The binding site on the chemotaxis protein CheW from Sphingomonas is largely nonpolar, a surface of strands, loops and a short stretch of helix interspersed with polar side chains and exposed backbone groups. A binder has to cover the hydrophobic parts without leaving those polar groups buried and unpaired. The starting design is a helical minibinder of 63 residues. All structures and effects on binding described here are calculated, and only experiments could confirm them.

Target sequence: MTALHLIVRIAGQQVALPAGPVDSVIRIDTISPVPCVPSHIAGLVALRSRVLTIVDCLDSLGLGRSLRTGVQCAVAVTIDGHRYGLLVDAVLDVVTIAEAPRPVDLALSPGWARAACGLVEHDGAALLLLDPAALVAGPAAA

Starting binder: PSEEIRRRAREYADIIMRLVHSREGIMAALEGLIRLTFDLSDEEIEELLDAMEEYVEERQRRQ

Predicted starting complex, target first:
């Protein structure tokens, strides 16, 4: 009966992700590049005996590429049977938000508008609720 | 799918095979990349994945 959410920071903004697709939070230091993929696909990481496709959320939102130096924080998700790592600035909290998301009534840049699927309230502030599948798909899907 | 797409998919498979060895893991990652990268019909994707599974099996046998 709880609706769990991760509160993360992306591009300096606190946003919410639904916890349902989330497998774990991980730290990544080496990403294997893959040529000629969409720009928001940073590459691949082997974790145990599995491969995660790493998504640069900053790039997916149309905000330029992340720096990708040093150890990176990622949210591991499974979407339609495929494993991804969403690069985020930080994971801040895991919370229950029982109210249904409200429609987005803000003017947003195209990347944010594509990825946002609602607004949720946390600690007296409205946060964009982002759709992990939209972050994975990136701007090419229009 | 075109021969260019088939060549690219083999390149992706080669990269993935350097990271993991299980055929199931290789094919899952490969399918994800193919769907994100190429604008293909479901039929074209199925055909490509069948060809890629044969490629991966052959490469693992030779290694």
């Amino acid at each position: 009966m709880t609706a769990l959410h991760l509160i993360v920071r992306i591009a300096g903004q606190q946003v919410a992700l639904p916890a349902g697709p989330v497998d774990s939070v991980i730290r990544i230091d080496t990403i294997s590049p893959v040529p000629c993929v969409p720009s928001h696909i940073a590459g691949l990481v082997a974790l145990r005996s599995r491969v995660l496709t790493i998504v640069d959320c900053l790039d997916s939102l149309g905000l330029g590429r992340s720096l990708r130096t040093g150890v990176q924080c990622a949210v591991a998700v499974t979407i339609d049977g495929h494993r991804y790592g969403l690069l985020v600035d930080a994971v801040l909290d895991v919370v229950t938000i029982a109210e249904a998301p409200r429609p987005v009534d803000l003017a947003l840049s195209p990347g944010w508008a594509r990825a946002a699927c609602g607004l949720v309230e946390h600690d007296g502030a409205a946060l964009l609720l982002l759709d992990p599948a939209a972050l994975v798909a990136g701007p090419a899907a229009a | 799918p075109s021969e260019e797409i088939r060549r690219r998919a083999r390149e992706y498979a080669d990269i993935i095979m350097r990271l993991v060895h299980s055929r199931e893991g290789i094919m899952a990652a490969l399918e994800g990349l193919i769907r994100l990268t190429f604008d293909l019909s479901d039929e074209e994707i199925e055909e490509l994945l069948d060809a890629m599974e044969e490629y991966v099996e052959e490469r693992q046998r030779r290694q």

Every substitution is in the binder, and each trial is built on and compared with the current lead, the best design up to that point.

## Trial 1: position 20

Val20→Thr gives a predicted gain in binding. In the loop after the binder's first helix, valine rests against target Ser49, Arg50 and Val51. Threonine keeps the Val51 contact and hydrogen-bonds to the Ser49 backbone, while binder Leu19 picks up target Ala46 and Val51. A hydroxyl on a side chain of similar shape probably suits this partly polar edge. Thr20 is carried forward.

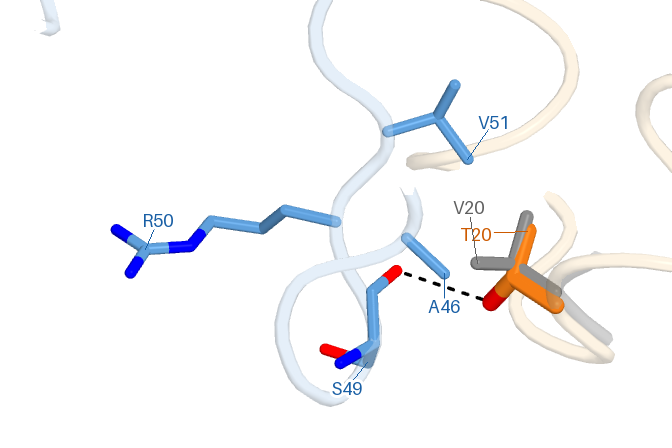
Val20→Thr beside target Ala46, Ser49, Arg50 and Val51, with the old side chain in gray, the new one in orange and target residues in blue. The close-ups each come from a single predicted structure, whose polar contacts are dashed; the discussion ignores those that don't recur across predictions.

## Trial 2: position 8

Arg8→Ala leaves predicted binding essentially unchanged. Arginine, in the first helix, lies against target Cys36, whereas alanine makes no stable contact. That interaction apparently contributes little, and the current lead stays as it is.

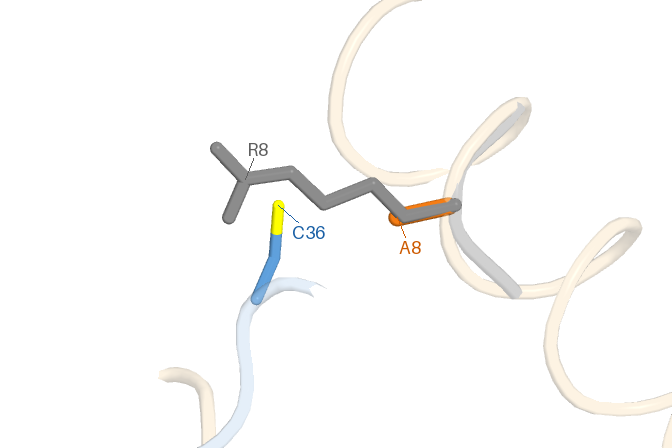
Arg8→Ala near target Cys36.

## Trial 3: position 36

With Leu36→Ile, predicted binding is reduced. Leucine, in the second helix, sits against target Ile41 and Val136. Isoleucine keeps both and also reaches target Pro38 and Tyr84, so the contacts alone do not explain the loss. Its branch next to the backbone may fit less comfortably and is less favorable in a helix. Leu36 is retained.

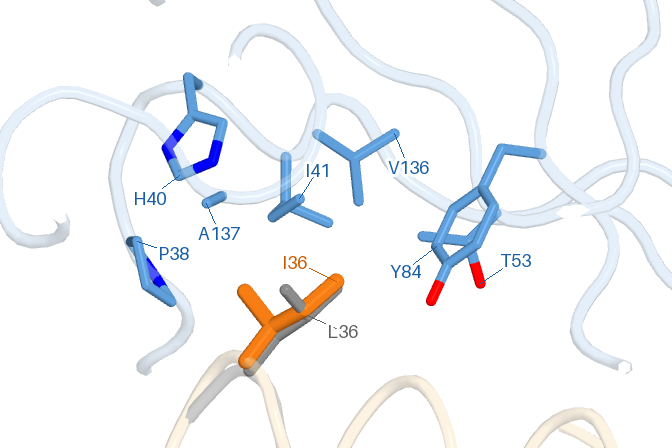
Leu36→Ile among target Pro38, Ile41, Tyr84 and Val136.

## Trial 4: position 19

Leu19→Phe produces a large predicted loss. Leucine, near the end of the first helix, touches target Ser32, Leu44, Ala46 and Val51. Phenylalanine gives up Val51, and binder Leu33 loses its contact with target Leu44. The rigid ring probably disturbs the packing around it, and the substitution is dropped.

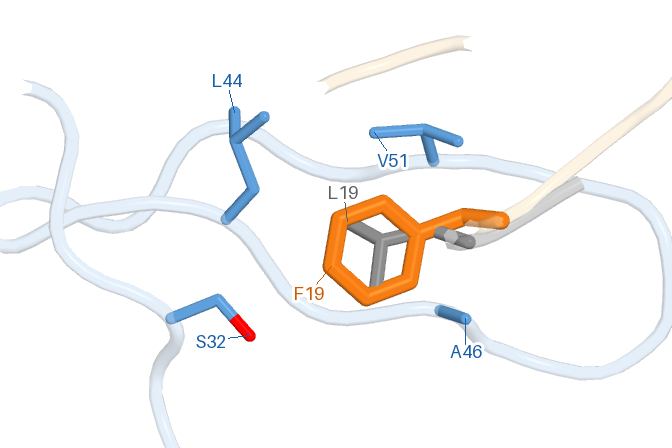
Leu19→Phe with target Ser32, Leu44, Ala46 and Val51.

## Trial 5: position 12

Predicted binding is reduced by Tyr12→Leu. Tyrosine, in the first helix, covers target Val34 and Val37 and hydrogen-bonds to the Cys36 backbone. Leucine only grazes this loop and has no polar group to offer. Binder Arg8 takes up a bond to the Cys36 backbone, but the shifts around the interface, which also separate binder Leu19 from target Ala46, evidently do not compensate. Tyr12 stays.

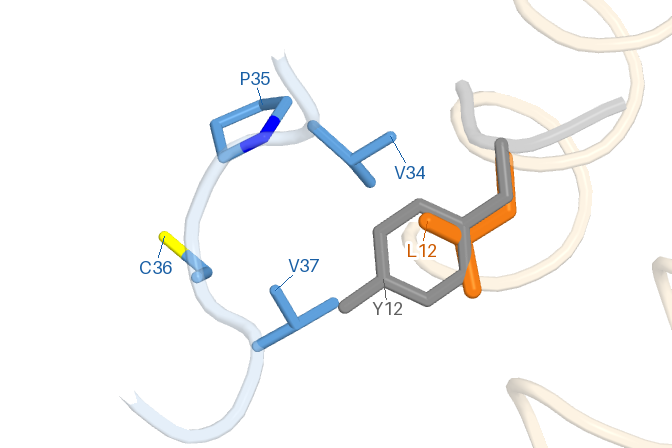
Tyr12→Leu at the target loop containing Val34, Pro35, Cys36 and Val37.

## Trial 6: position 36

A large predicted loss follows Leu36→Asn. Asparagine forms a hydrogen bond to target Tyr84 but abandons leucine's packing against target Ile41 and Val136. The bond is probably poor payment for placing an amide in a hydrophobic patch. The current lead is kept.

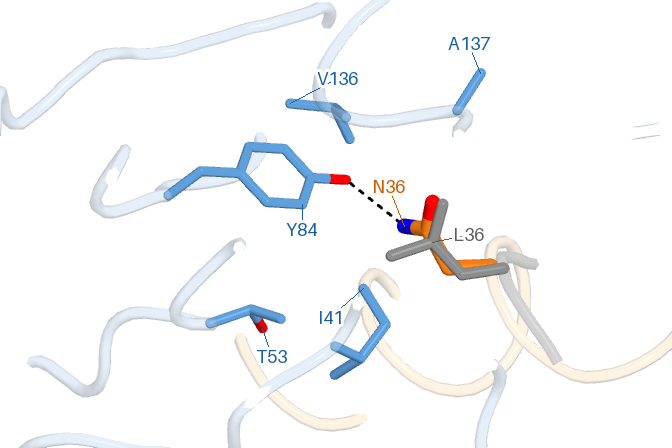
Leu36→Asn near target Ile41, Tyr84 and Val136.

## Trial 7: positions 21 and 54

His21→Glu and Glu54→Arg together leave predicted binding about the same. Neither the loop position 21 nor position 54, in the third helix, has a lasting contact with CheW before or after. That separation likely explains why the charge changes are tolerated. Neither is adopted.

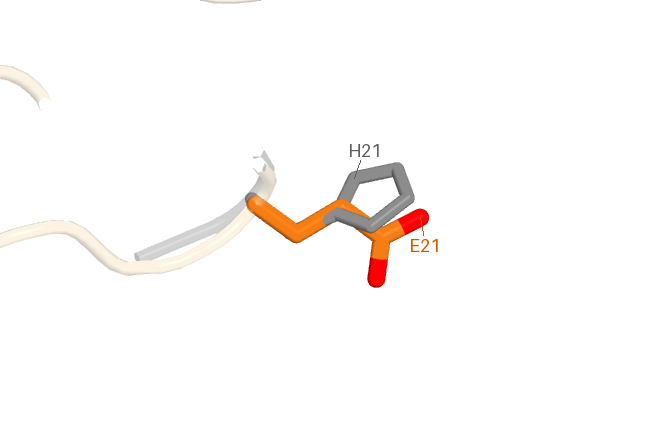
His21→Glu, with no target residue close enough to be shown.

## Trial 8: position 36

Leu36→Trp sharply reduces predicted binding. No reliable bound arrangement emerges, so the new contacts cannot be described. The indole may simply be too large for the space leucine occupies beside target Ile41 and Val136. Leucine remains in place.

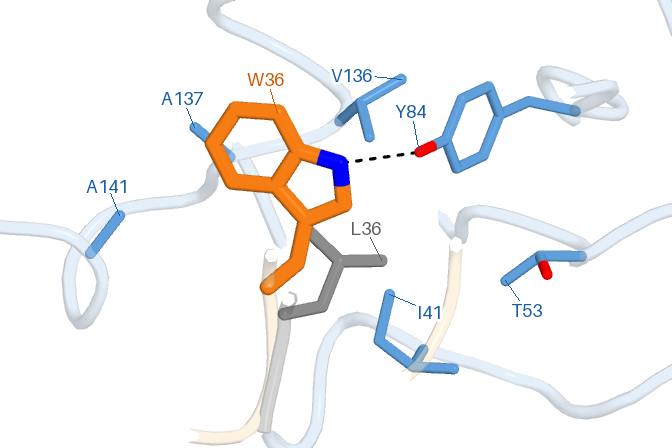
Leu36→Trp near target Ile41, Thr53, Tyr84 and Val136.

## Trial 9: positions 19 and 33

Combining Leu19→Met with Leu33→Ala gives a large predicted loss. In the current lead both leucines touch target Leu44, and Leu33, in the second helix, also meets target Val34. The variant cannot be placed on CheW with confidence. A more flexible chain at 19 and a much shorter one at 33 could undermine this shared hydrophobic cluster, though their effects cannot be separated. Both are discarded.

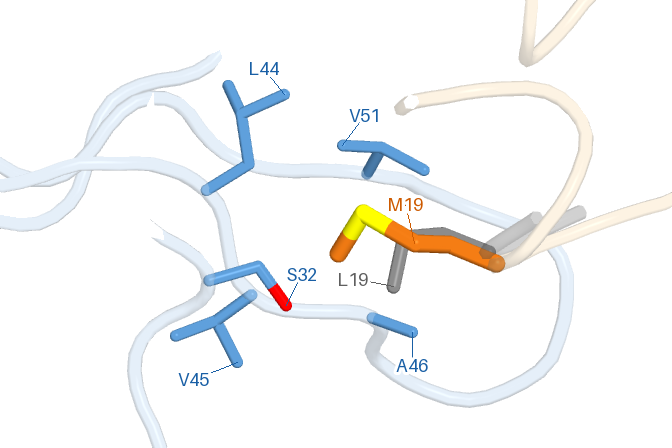
Leu19→Met beside target Ser32, Leu44, Ala46 and Val51.

## Trial 10: positions 19 and 20

For Leu19→Ile with Thr20→Gly, predicted binding is reduced. Isoleucine trades target Ser32 for Val45 while keeping Leu44, Ala46 and Val51. Glycine loses the hydrogen bond to the target's Ser49 backbone and only brushes Val51. The missing bond is a plausible cause, but the altered shape at 19 may also matter. The pair is not carried forward.

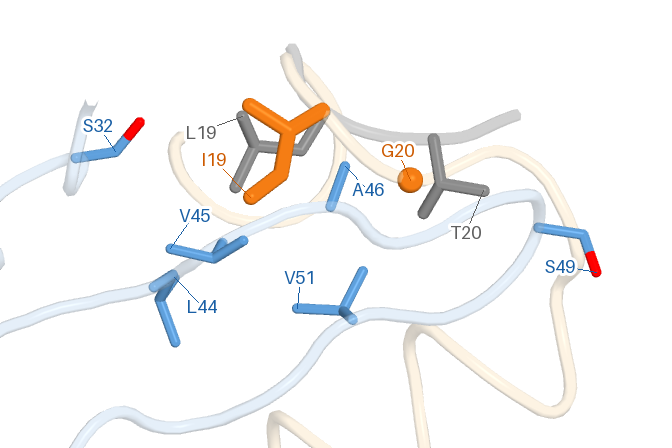
Leu19→Ile and Thr20→Gly with target Ser32, Leu44, Val45, Ala46, Ser49 and Val51.

## Trial 11: position 28

Predicted binding is improved by Ala28→Leu. This position in the second helix already hydrogen-bonds through its backbone to target His82. Leucine preserves that bond and lays its side chain against the histidine, probably burying surface that alanine is too short to cover. Leu28 joins Thr20 in the current lead.

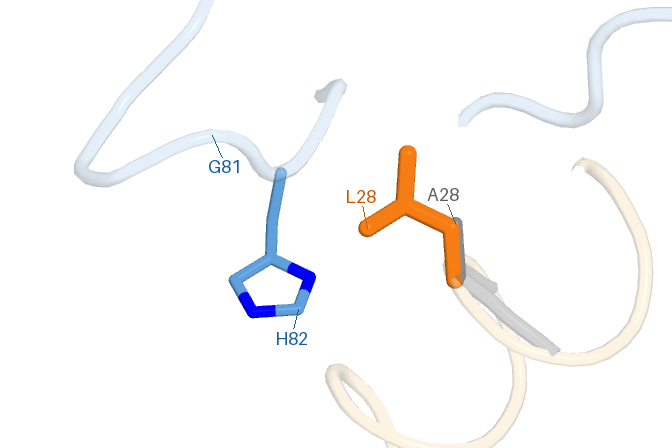
Ala28→Leu next to target Gly81 and His82.

## Trial 12: position 32

Gly32→Leu results in a large predicted loss. Glycine, in the second helix, makes only glancing contact with target His82, while leucine presses against target Thr53, His82 and Tyr84. Elsewhere, binder Tyr12 loses target Val37 and its bond to the Cys36 backbone, and binder Ile15 loses target Val34. The added bulk may wedge the binder out of position. Gly32 is retained.

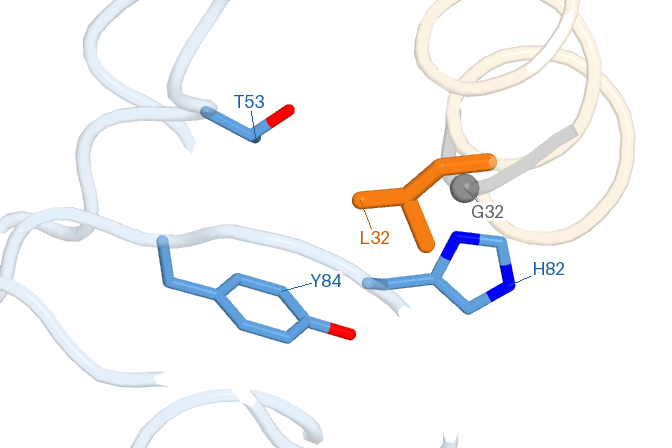
Gly32→Leu facing target Thr53, His82 and Tyr84.

## Trial 13: position 19

Leu19→Phe, now in the presence of Leu28, again strongly reduces predicted binding. Phenylalanine once more misses target Val51. Binder Leu33 separates from target Val34 and Leu44, and binder Thr20 loses its bond to the Ser49 backbone. The recurrence supports the idea that a ring here displaces its neighbors, and Leu19 stays.

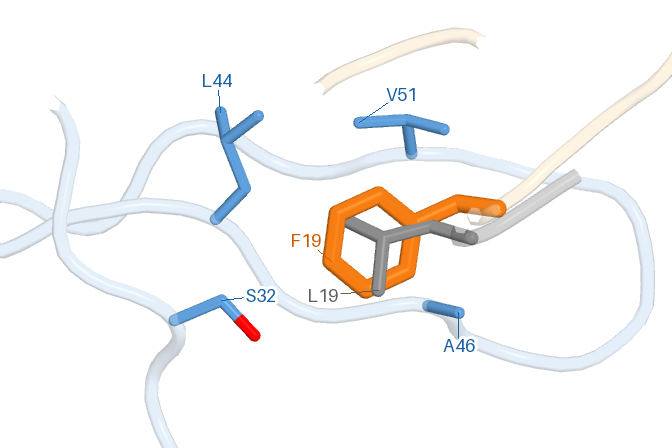
Leu19→Phe among target Ser32, Leu44, Ala46 and Val51.

## Trial 14: positions 12 and 31

Tyr12→Arg with Glu31→Ile brings a large predicted loss. Arginine keeps target Val34 and a hydrogen bond to the Cys36 backbone but no longer covers Val37. Isoleucine, in the second helix, touches target His82 as glutamate does, yet binder Leu28 stops packing there and binder Ile15 loses target Val34. Either substitution could be responsible, so the value of a ring at 12 is only suggested. Neither is kept.

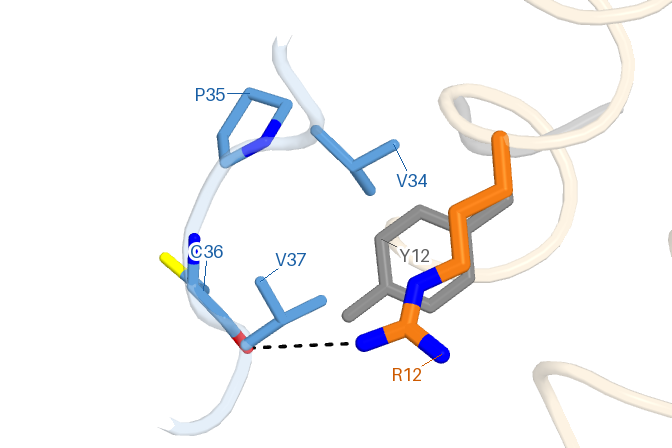
Tyr12→Arg beside target Val34, Pro35, Cys36 and Val37.

## Trial 15: positions 12 and 25

Tyr12→Trp and Gly25→Glu together yield a predicted gain. Tryptophan keeps target Val34 and Val37 covered, with the hydrogen bond moving from the backbone of Cys36 to that of Pro35. In the second helix, glutamate replaces a glycine that has no stable contact, lying against target Arg50 and bonding to the Val51 backbone. Binder Ile15 shifts from target Val34 to Pro35, and binder Leu19 releases Val51. The broader ring and the new polar anchor could each help, but neither is tested alone. Both enter the current lead.

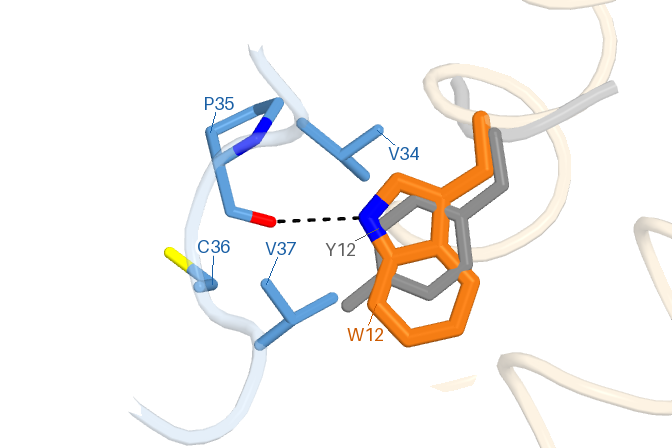
Tyr12→Trp against target Val34, Pro35, Cys36 and Val37.

## Trial 16: positions 28 and 33

Predicted binding is reduced when Leu28→Met is paired with Leu33→Met. Met28 keeps the backbone bond to target His82 but loses the side-chain packing, while Met33 preserves contact with target Val34 and Leu44. Poorer coverage of His82 may contribute, as may the greater flexibility of both methionines. The leucines are retained.

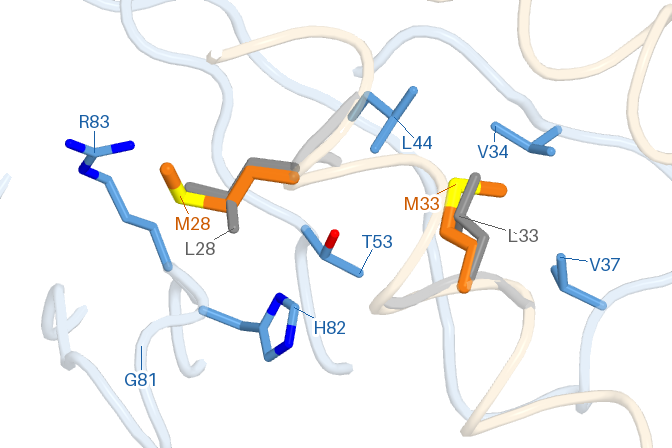
Leu28→Met and Leu33→Met with target Val34, Val37, Leu44 and His82.

## Trial 17: positions 11 and 16

Glu11→Tyr with Ile16→Phe causes a large predicted loss. Both first-helix positions keep their target partners, Pro35 for 11 and Leu44 for 16. However, binder Leu33 moves from target Val34 and Leu44 to Val37, and binder Leu36 loses target Ile41. One or both rings may push the second helix out of place. The pair is not adopted.

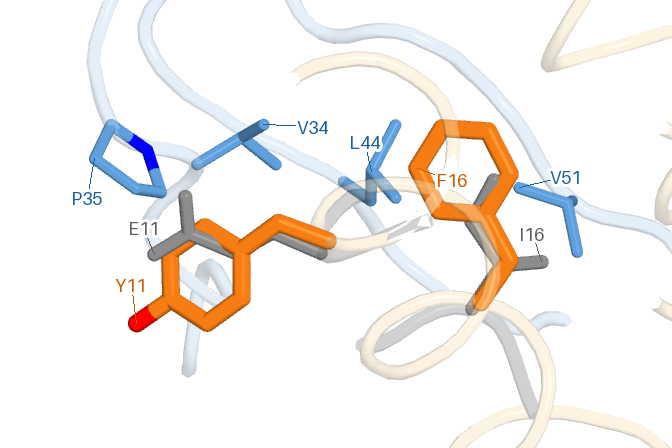
Glu11→Tyr and Ile16→Phe near target Val34, Pro35, Leu44 and Val51.

## The final design

The best design overall comes from trial 15 and carries Tyr12→Trp, Val20→Thr, Gly25→Glu and Ala28→Leu. Its interface is modelled with confidence, and its predicted binding is much improved over the start.

Final binder: PSEEIRRRAREWADIIMRLTHSREEIMLALEGLIRLTFDLSDEEIEELLDAMEEYVEERQRRQ

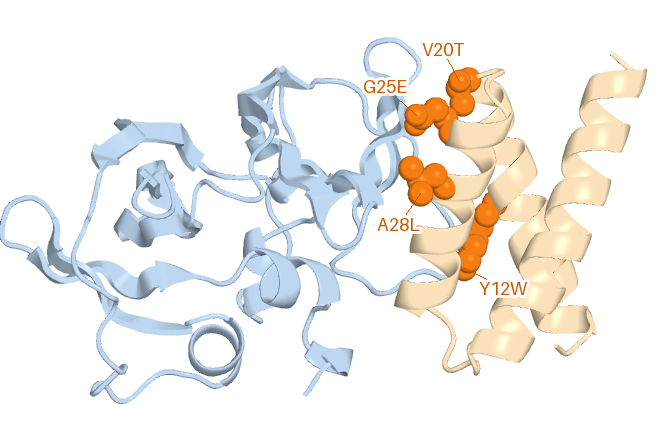
The final complex, with the target in pale blue, the binder in pale orange and the side chains that differ from the start as orange spheres.

## What this site asks of a binder

The predictions favor a closely fitted aliphatic center, with binder Leu19 and Leu33 on target Leu44 and binder Leu36 on target Ile41 and Val136. The evidence is clearest at 36, where isomeric, polar and bulky replacements all fare worse, whereas 33 is varied only in pairs. Position 12 appears to suit an aromatic side chain that covers target Val34 and Val37 and can hydrogen-bond to that loop's backbone.

Around this center, the models favor Thr20 bonding to the target's Ser49 backbone and Leu28 covering target His82. Glu25, bonding to the target's Val51 backbone, is supported only in combination with Trp12. Positions 8, 21 and 54 appear tolerant of the changes tried.

The predictions argue against phenylalanine at 19, a bulky replacement for Gly32, and rings introduced together at 11 and 16. In these cases the added bulk costs contacts elsewhere, so a new interaction seems most useful when it leaves the hydrophobic center seated.